User: The target is Activator of Hsp90 ATPase homologue 1/2-like C-terminal domain-containing protein.

Target sequence: MTAELDPARILKFDRLVRAPIDLVFEMFSDARHLDAWWGPDGFQNETHEMDFSVGGLWRYTMHGPDGKDWPNWIRYREITPPSRISYEHGGEMGEPAHFDGIITFGTEGDQTRVTMILIFPTQEARDATFKFGAIEGGKQTLARLDAYVSAIHSSS

Starting minibinder: SLITDEQEKRLAKKLGSAAMIYFPFFMRQVSEVKEDKDSNLYFYNKDGKLIMKVNLDSDEPPEFFD

The predicted pose of the binder on its target:
């Protein structure tokens, strides 16, 4: 699947996360988890509805550190536990999704390599998203996942 | 807010919702936004440096600086 993707229309980032694959995958399956970790530093989520199933919708508001709210929706295309999620991602409900996402999970020792691939309809959309800092923002997001799930895994 | 809801909606139309997913992250570094009479928006960072210019009425992509 990814071997046929146009490099000019994708952004990709990954992290080795300090938890086993089934637990890491679970962090994407429940709004209680997602509201706690999903997003770059300083952003908080408020989930309005979530159906973690193929064709299901996750609709949420992302609250920025400056008090501005950003509507978001994700519609799931594929959910293959524990290794893969694919989805469409948009902003306002009723507007078309403008990029697809793929999340892959791979075991590396007792840890999990999480890779996110964002697939844009045009190079222009990809380039603008890159210039907005999506690689650094995405790395921050995966760092928050790592901190969140490793705390659960450690069981204090 | 540094931009109005109307300016944001026009940006979303121009850039697509996909690009706007990360626009909030970009806005963290922005301290000032100015609009001129020709619908150009100018985005300045905290040092007063222009970092993005976009015309809301044209099909031209945004210009990024540094």
């Amino acid at each position: 699947m990814t071997a046929e993707l146009d490099p000019a229309r994708i952004l990709k980032f990954d992290r080795l996360v300090r938890a086993p694959i089934d637990l890491v995958f679970e962090m994407f399956s429940d709004a209680r988890h997602l509201d706690a970790w999903w997003g770059p530093d300083g952003f908080q989520n408020e989930t309005h509805e979530m159906d973690f199933s193929v064709g299901g919708l996750w609709r949420y508001t992302m609250h920025g550190p400056d008090g501005k709210d950003w509507p978001n929706w994700i519609r799931y295309r594929e959910i293959t536990p524990p290794s893969r999620i694919s989805y469409e991602h948009g902003g306002e409900m009723g507007e078309p999704a403008h990029f697809d996402g793929i999340i892959t999970f791979g075991t590396e020792g007792d840890q999990t390599r999480v890779t996110m691939i964002l697939i844009f309809p045009t190079q222009e959309a990809r380039d603008a998203t890159f210039k907005f800092g999506a690689i650094e923002g995405g790395k921050q997001t995966l760092a928050r996942l790592d901190a969140y799930v490793s705390a659960i895994h450690s069981s204090s | 807010s540094l931009i109005t809801d109307e300016q944001e909606k026009r940006l979303a139309k121009k850039l697509g919702s996909a690009a706007m997913i990360y626009f909030p992250f970009f806005m963290r570094q922005v301290s000032e936004v100015k609009e001129d009479k020709d619908s150009n928006l100018y985005f300045y960072n905290k040092d007063g440096k222009l970092i993005m210019k976009v015309n809301l009425d044209s099909d031209e992509p945004p210009e990024f600086f540094d």

All structures and outcomes here are computed predictions, plausible but untested by experiment.

Any binding penalty from mutating the binder's Phe26 to Ile?

Advisor: Yes, a large predicted penalty. Phe26, in helix 2, rests against the target's Phe132, and with Ile the binder cannot be placed reliably. A smaller, branched side chain may be a poor substitute for ring-to-ring contact. The starting design remains the incumbent, the best so far.

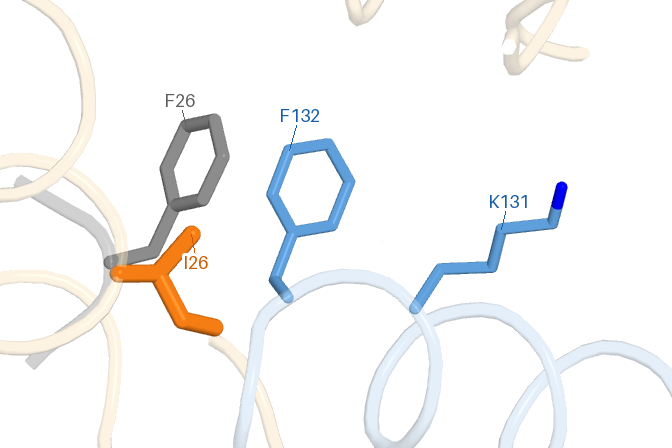
Phe26 to Ile near the target's Lys131 and Phe132, with the old side chain gray, the new one orange and target residues blue. In every panel, a dashed line is a polar contact in that particular model; the text counts only contacts that most of the models share.

User: After Phe64 to Ile, how well does this binder bind?

Advisor: Probably less well than before, so Phe64 stays. From strand 4, either side chain meets the target's Ala128, Lys131 and Phe132. The partners alone don't explain the loss, though a flat ring may cover this helical surface better.

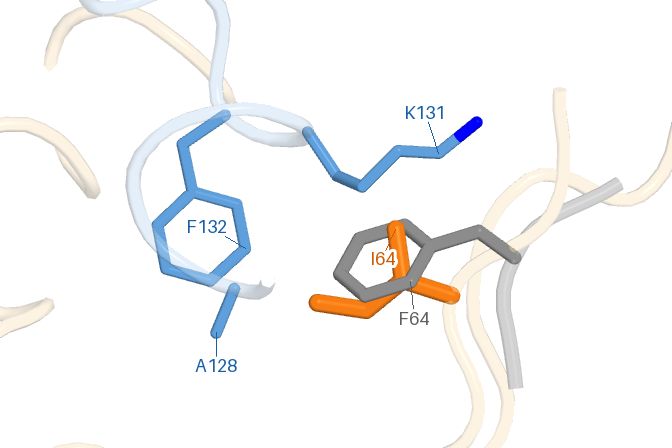
Phe64 to Ile, with the target's Ala128, Lys131 and Phe132.

User: How does the Phe64 to Tyr variant stack up against the incumbent on binding?

Advisor: Roughly level in the predictions. Tyr keeps contact with the target's Lys131 but loses Ala128 and Phe132. Given the Ile result, the aromatic ring seems to matter more than its exact partners. Phe64 is retained.

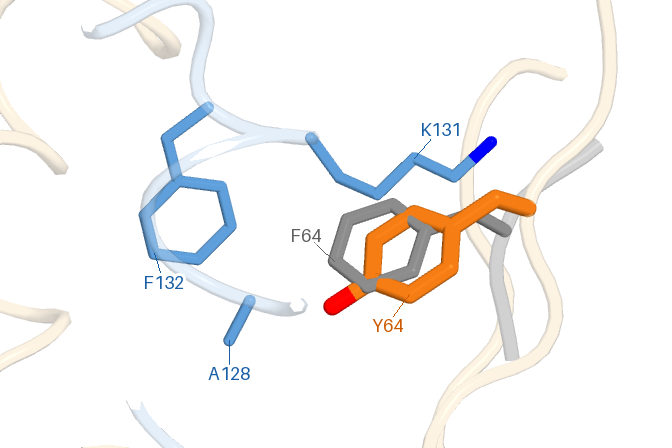
Phe64 to Tyr, with the target's Ala128, Lys131 and Phe132.

User: Rate Phe25 to Ser: helps, hurts, or neutral?

Advisor: It hurts predicted binding and is set aside. Phe25, in helix 2, spans the target's Pro40, Gly133, Glu136, Gly137 and Gln140, whereas Ser only grazes Phe132. The binder shifts: its Ile21 trades the target's His89 and Phe99 for Pro40, and its Tyr22 leaves the target's Leu118. A broad ring probably fills the space over the glycines as a small polar group cannot.

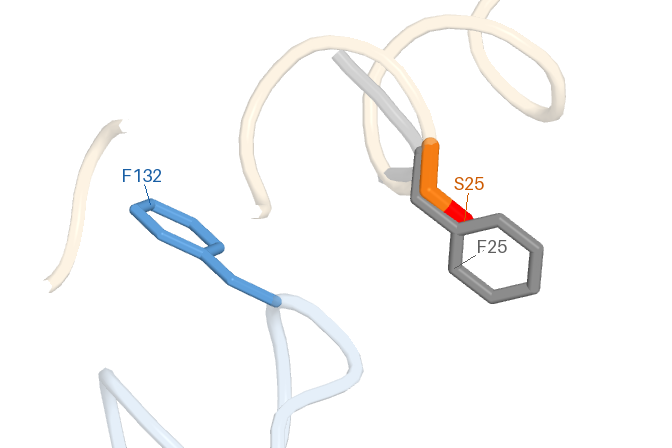
Phe25 to Ser near the target's Phe132, with the old binder laid onto the new pose.

User: Tell me if Ser17 to Gly compromises binding.

Advisor: No, binding is expected to stay intact. Ser17, in helix 2, lies against the target's His98, and Gly hydrogen-bonds to that residue through its backbone, which may offset losing the side chain. With no clear gain, Ser17 stays.

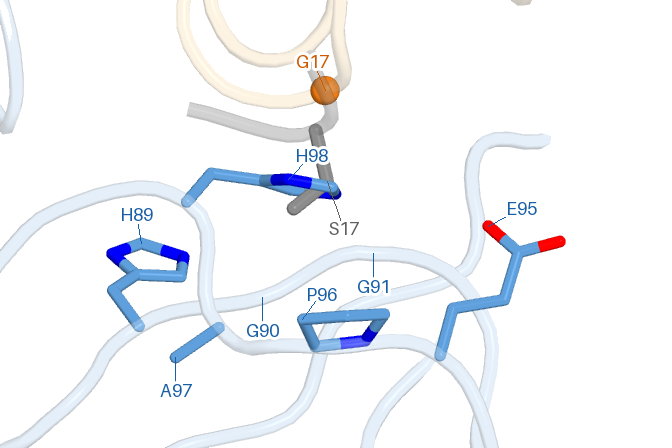
Ser17 to Gly, with target residues including Gly90, Glu95 and His98.

User: Does binding survive Ile21 to Val intact?

Advisor: Yes, as modelled. Ile21, in helix 2, reaches the target's strand residues His89 and Phe99, while the shorter Val merely brushes Met62 and Asn72. Those original contacts apparently contribute little. The incumbent is unchanged.

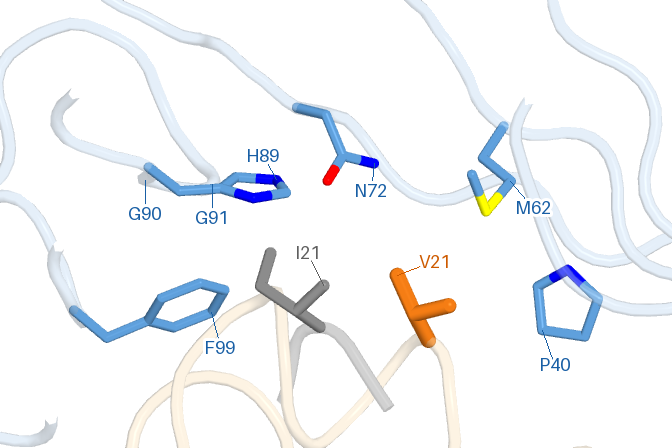
Ile21 to Val, with the target's Met62, Asn72, His89 and Phe99.

User: Any binding penalty from Ala19 to Ile?

Advisor: None; it's a predicted bonus. Ala19, in helix 2, touches the target's Ala128 and Phe132, while Ile reaches His98, Phe99, Phe120 and Thr129. The larger hydrophobic group plausibly fills this aromatic patch better.

The binder also shifts, bringing Ser17 against the target's Pro71 and Ala18 against the target's Gly90. The gain comes even though the binder's Ile21 and Tyr22 lose contacts with the target's strands, and its Glu8 nears the target's similarly charged Asp66. This variant becomes the incumbent.

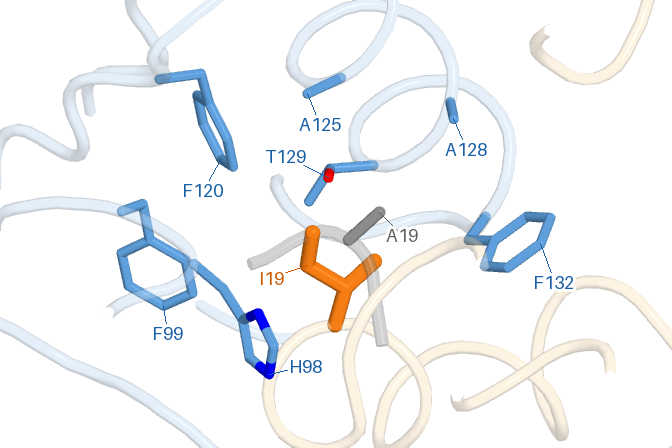
Ala19 to Ile, with the target's His98, Phe99, Phe120, Thr129 and Phe132.

User: After Pro24 to Tyr, how well does this binder bind?

Advisor: Probably better than before, so Tyr24 is carried forward. In the shifted pose, Pro24 of helix 2 only skims the target's Phe43 and Asp66, and Tyr just skims Asp66, so direct contacts explain little. The benefit may be indirect: the binder's Ile19 gains the target's Phe132, and its Ile21 gains the target's Pro40.

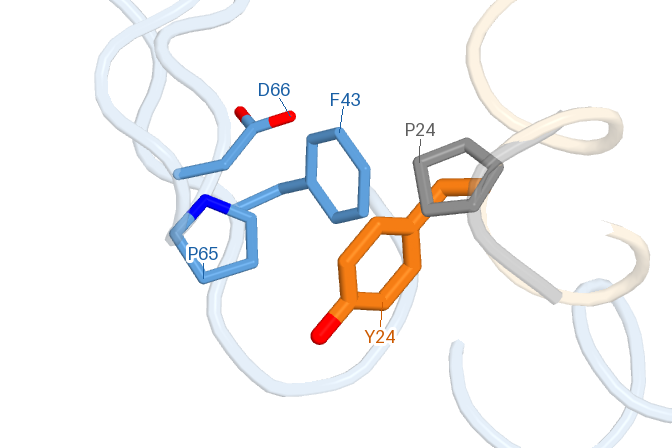
Pro24 to Tyr, with the target's Phe43, Pro65 and Asp66.

User: How does the Gly16 to Met variant stack up against the incumbent?

Advisor: Far behind it on predicted binding. Gly16 sits in the loop before helix 2, lightly touching the target's His98, and Met yields no dependable bound arrangement. The turn may need glycine's small size or backbone freedom, so Gly16 stays.

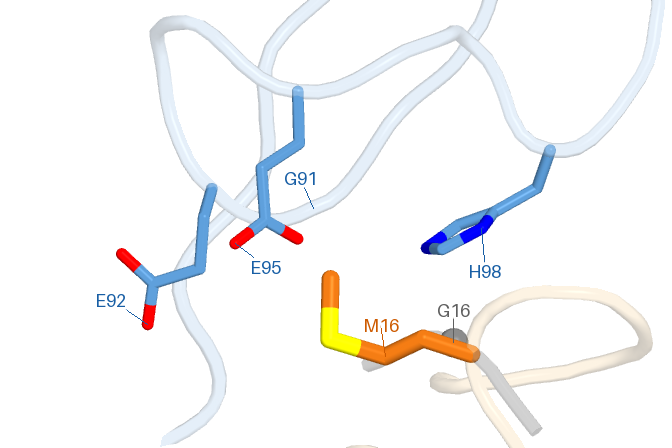
Gly16 to Met, with the target's Gly91, Glu92, Glu95 and His98.

User: Rate Glu8 to Trp: helps, hurts, or neutral?

Advisor: It helps, by prediction. Glu8, in helix 1, lies against the target's Lys68 and Trp70 and forms a salt bridge with that lysine, but sits near the negative Asp66. Trp gives up the bridge, keeps both neighbours and removes the like-charge pairing. The binder's Tyr24 also gains hydrogen bonds to the target's Asp66 and Trp70. Less repulsion, a broad aromatic face and those bonds could all contribute. Trp8 joins the incumbent.

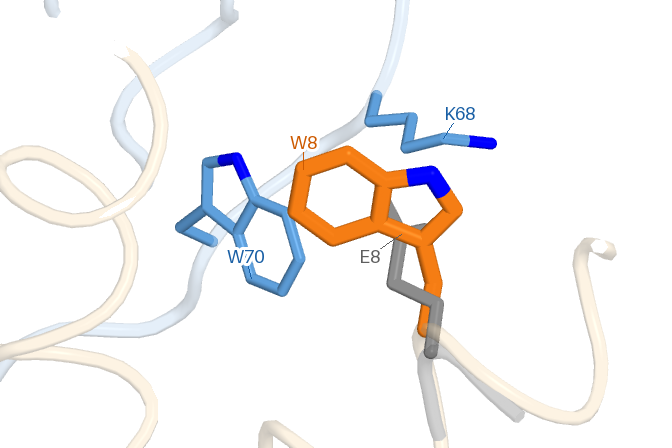
Glu8 to Trp, with the target's Lys68 and Trp70.

User: Tell me if reverting Ile19 to Ala compromises binding.

Advisor: Yes, predicted binding is severely compromised. Ile19 now nestles against the target's His98, Phe99 and Phe132, while Ala scarcely reaches Phe132. This step supports the idea that the patch needs hydrophobic bulk, and Ile19 is kept.

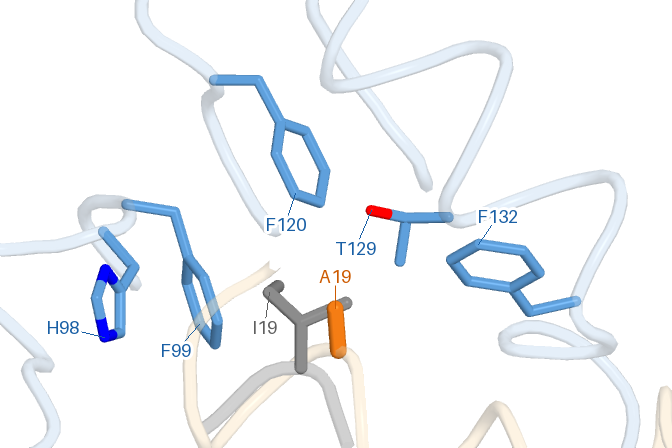
Ile19 to Ala, with the target's His98, Phe99 and Phe132.

User: Does binding survive reverting Tyr24 to Pro intact?

Advisor: No, it is predicted to weaken sharply. Tyr24 by now contacts the target's Phe43, Pro65, Asp66 and Trp70, hydrogen-bonding to Asp66 and Trp70. Pro keeps only the packing with Phe43 and Trp70. The binder's Ile19 also loses the target's Phe99, and its Ile21 the target's Pro40. Tyr seems both to supply polar contacts and to seat the helix, and it stays.

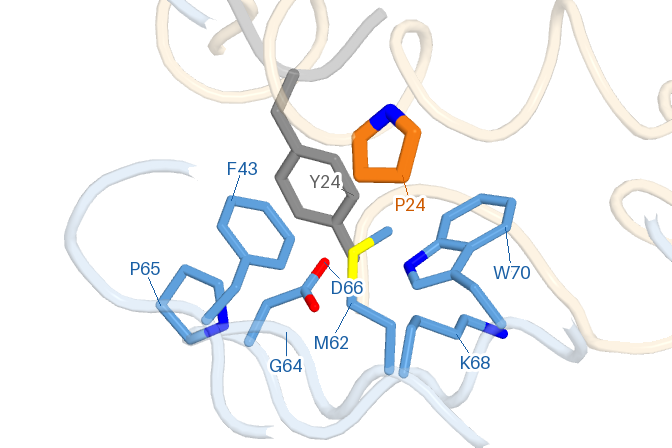
Tyr24 to Pro, with the target's Phe43, Pro65, Asp66 and Trp70.

User: Any binding penalty from Ile21 to Met?

Advisor: None predicted, and no bonus either. Both side chains meet the target's Pro40, Phe43 and Met62, and the binder's Tyr22 regains the target's Leu118. Together with the earlier Val step, this suggests that position 21 accepts various aliphatic shapes. Ile21 remains.

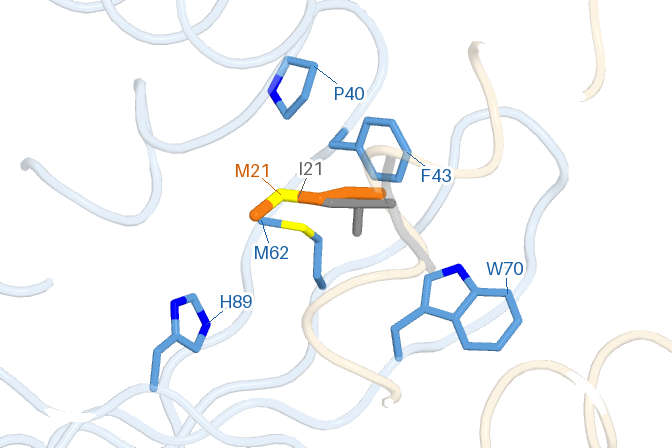
Ile21 to Met, with the target's Pro40, Phe43 and Met62.

User: After Ala12 to Pro, how well does this binder bind?

Advisor: Probably far less well than before. Both residues touch the target's Trp70, and the binder's Ile19 even gains the target's Thr129, so contacts don't account for the drop. Position 12 lies in helix 1, which proline may distort because it cannot donate a backbone hydrogen bond. The mutation is dropped.

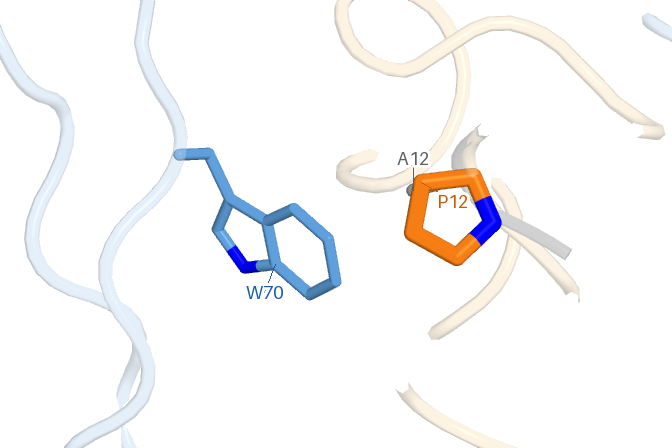
Ala12 to Pro, with the target's Trp70.

User: How does the Ala12 to Lys variant stack up against the incumbent?

Advisor: Behind it on computed binding, though by less than Pro. Again, contact with the target's Trp70 persists and the binder's Ile19 picks up the target's Thr129, leaving the loss unexplained. Lysine suits helices, so its length or charge may be the difficulty beside that ring. Ala12 stays.

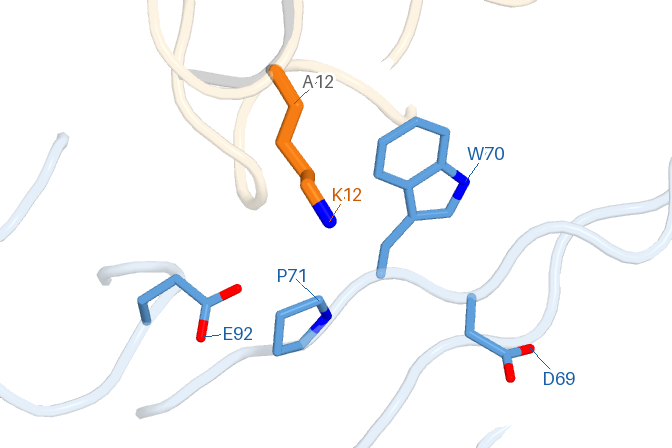
Ala12 to Lys, with the target's Asp69, Trp70, Pro71 and Glu92.

User: Rate Met20 to Glu: helps, hurts, or neutral?

Advisor: It hurts predicted binding badly. Met20, in helix 2, leans on the target's Trp70, while Glu instead touches and hydrogen-bonds to His98. The binder's Ala12 also loses Trp70, and its Ser17 loses both contact with the target's Pro71 and a hydrogen bond to that residue's backbone. The new polar bond apparently cannot repay the loosening around Trp70, so Met20 is retained.

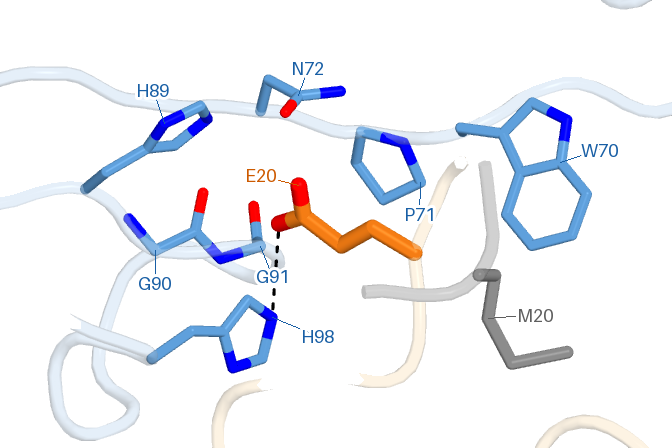
Met20 to Glu, with the target's Trp70, Pro71 and His98.

User: Which design comes out best, and what does this target want from a binder?

Advisor: The best design carries Glu8 to Trp, Ala19 to Ile and Pro24 to Tyr, and is predicted to bind far better than the start.

Final sequence: SLITDEQWKRLAKKLGSAIMIYFYFFMRQVSEVKEDKDSNLYFYNKDGKLIMKVNLDSDEPPEFFD

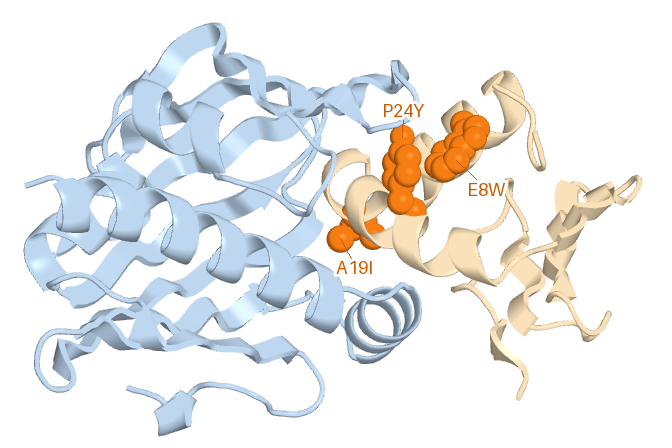
The whole final complex, with the target pale blue, the binder pale orange and side chains that differ from the start as orange spheres.

The predictions favor a largely hydrophobic interface centred on the binder's helix 2. Position 19 does best with a bulky aliphatic group against the target's His98, Phe99 and Phe132. Position 24 benefits from tyrosine, which offers a ring plus hydrogen bonds to the target's Asp66 and Trp70. Aromatic rings are also preferred at 25, over the target's Pro40 and Gly137, and at 26 and 64, around its Phe132. Beside the target's Trp70, the favored binder residues are a broad Trp8, a small Ala12 and a nonpolar Met20.

There is latitude at binder positions 17 and 21, and Tyr can replace Phe64. The predictions argue against shrinking 19, removing the rings at 24, 25, 26 or 64, adding bulk at Gly16, placing proline at 12, or introducing charge at 12 or 20.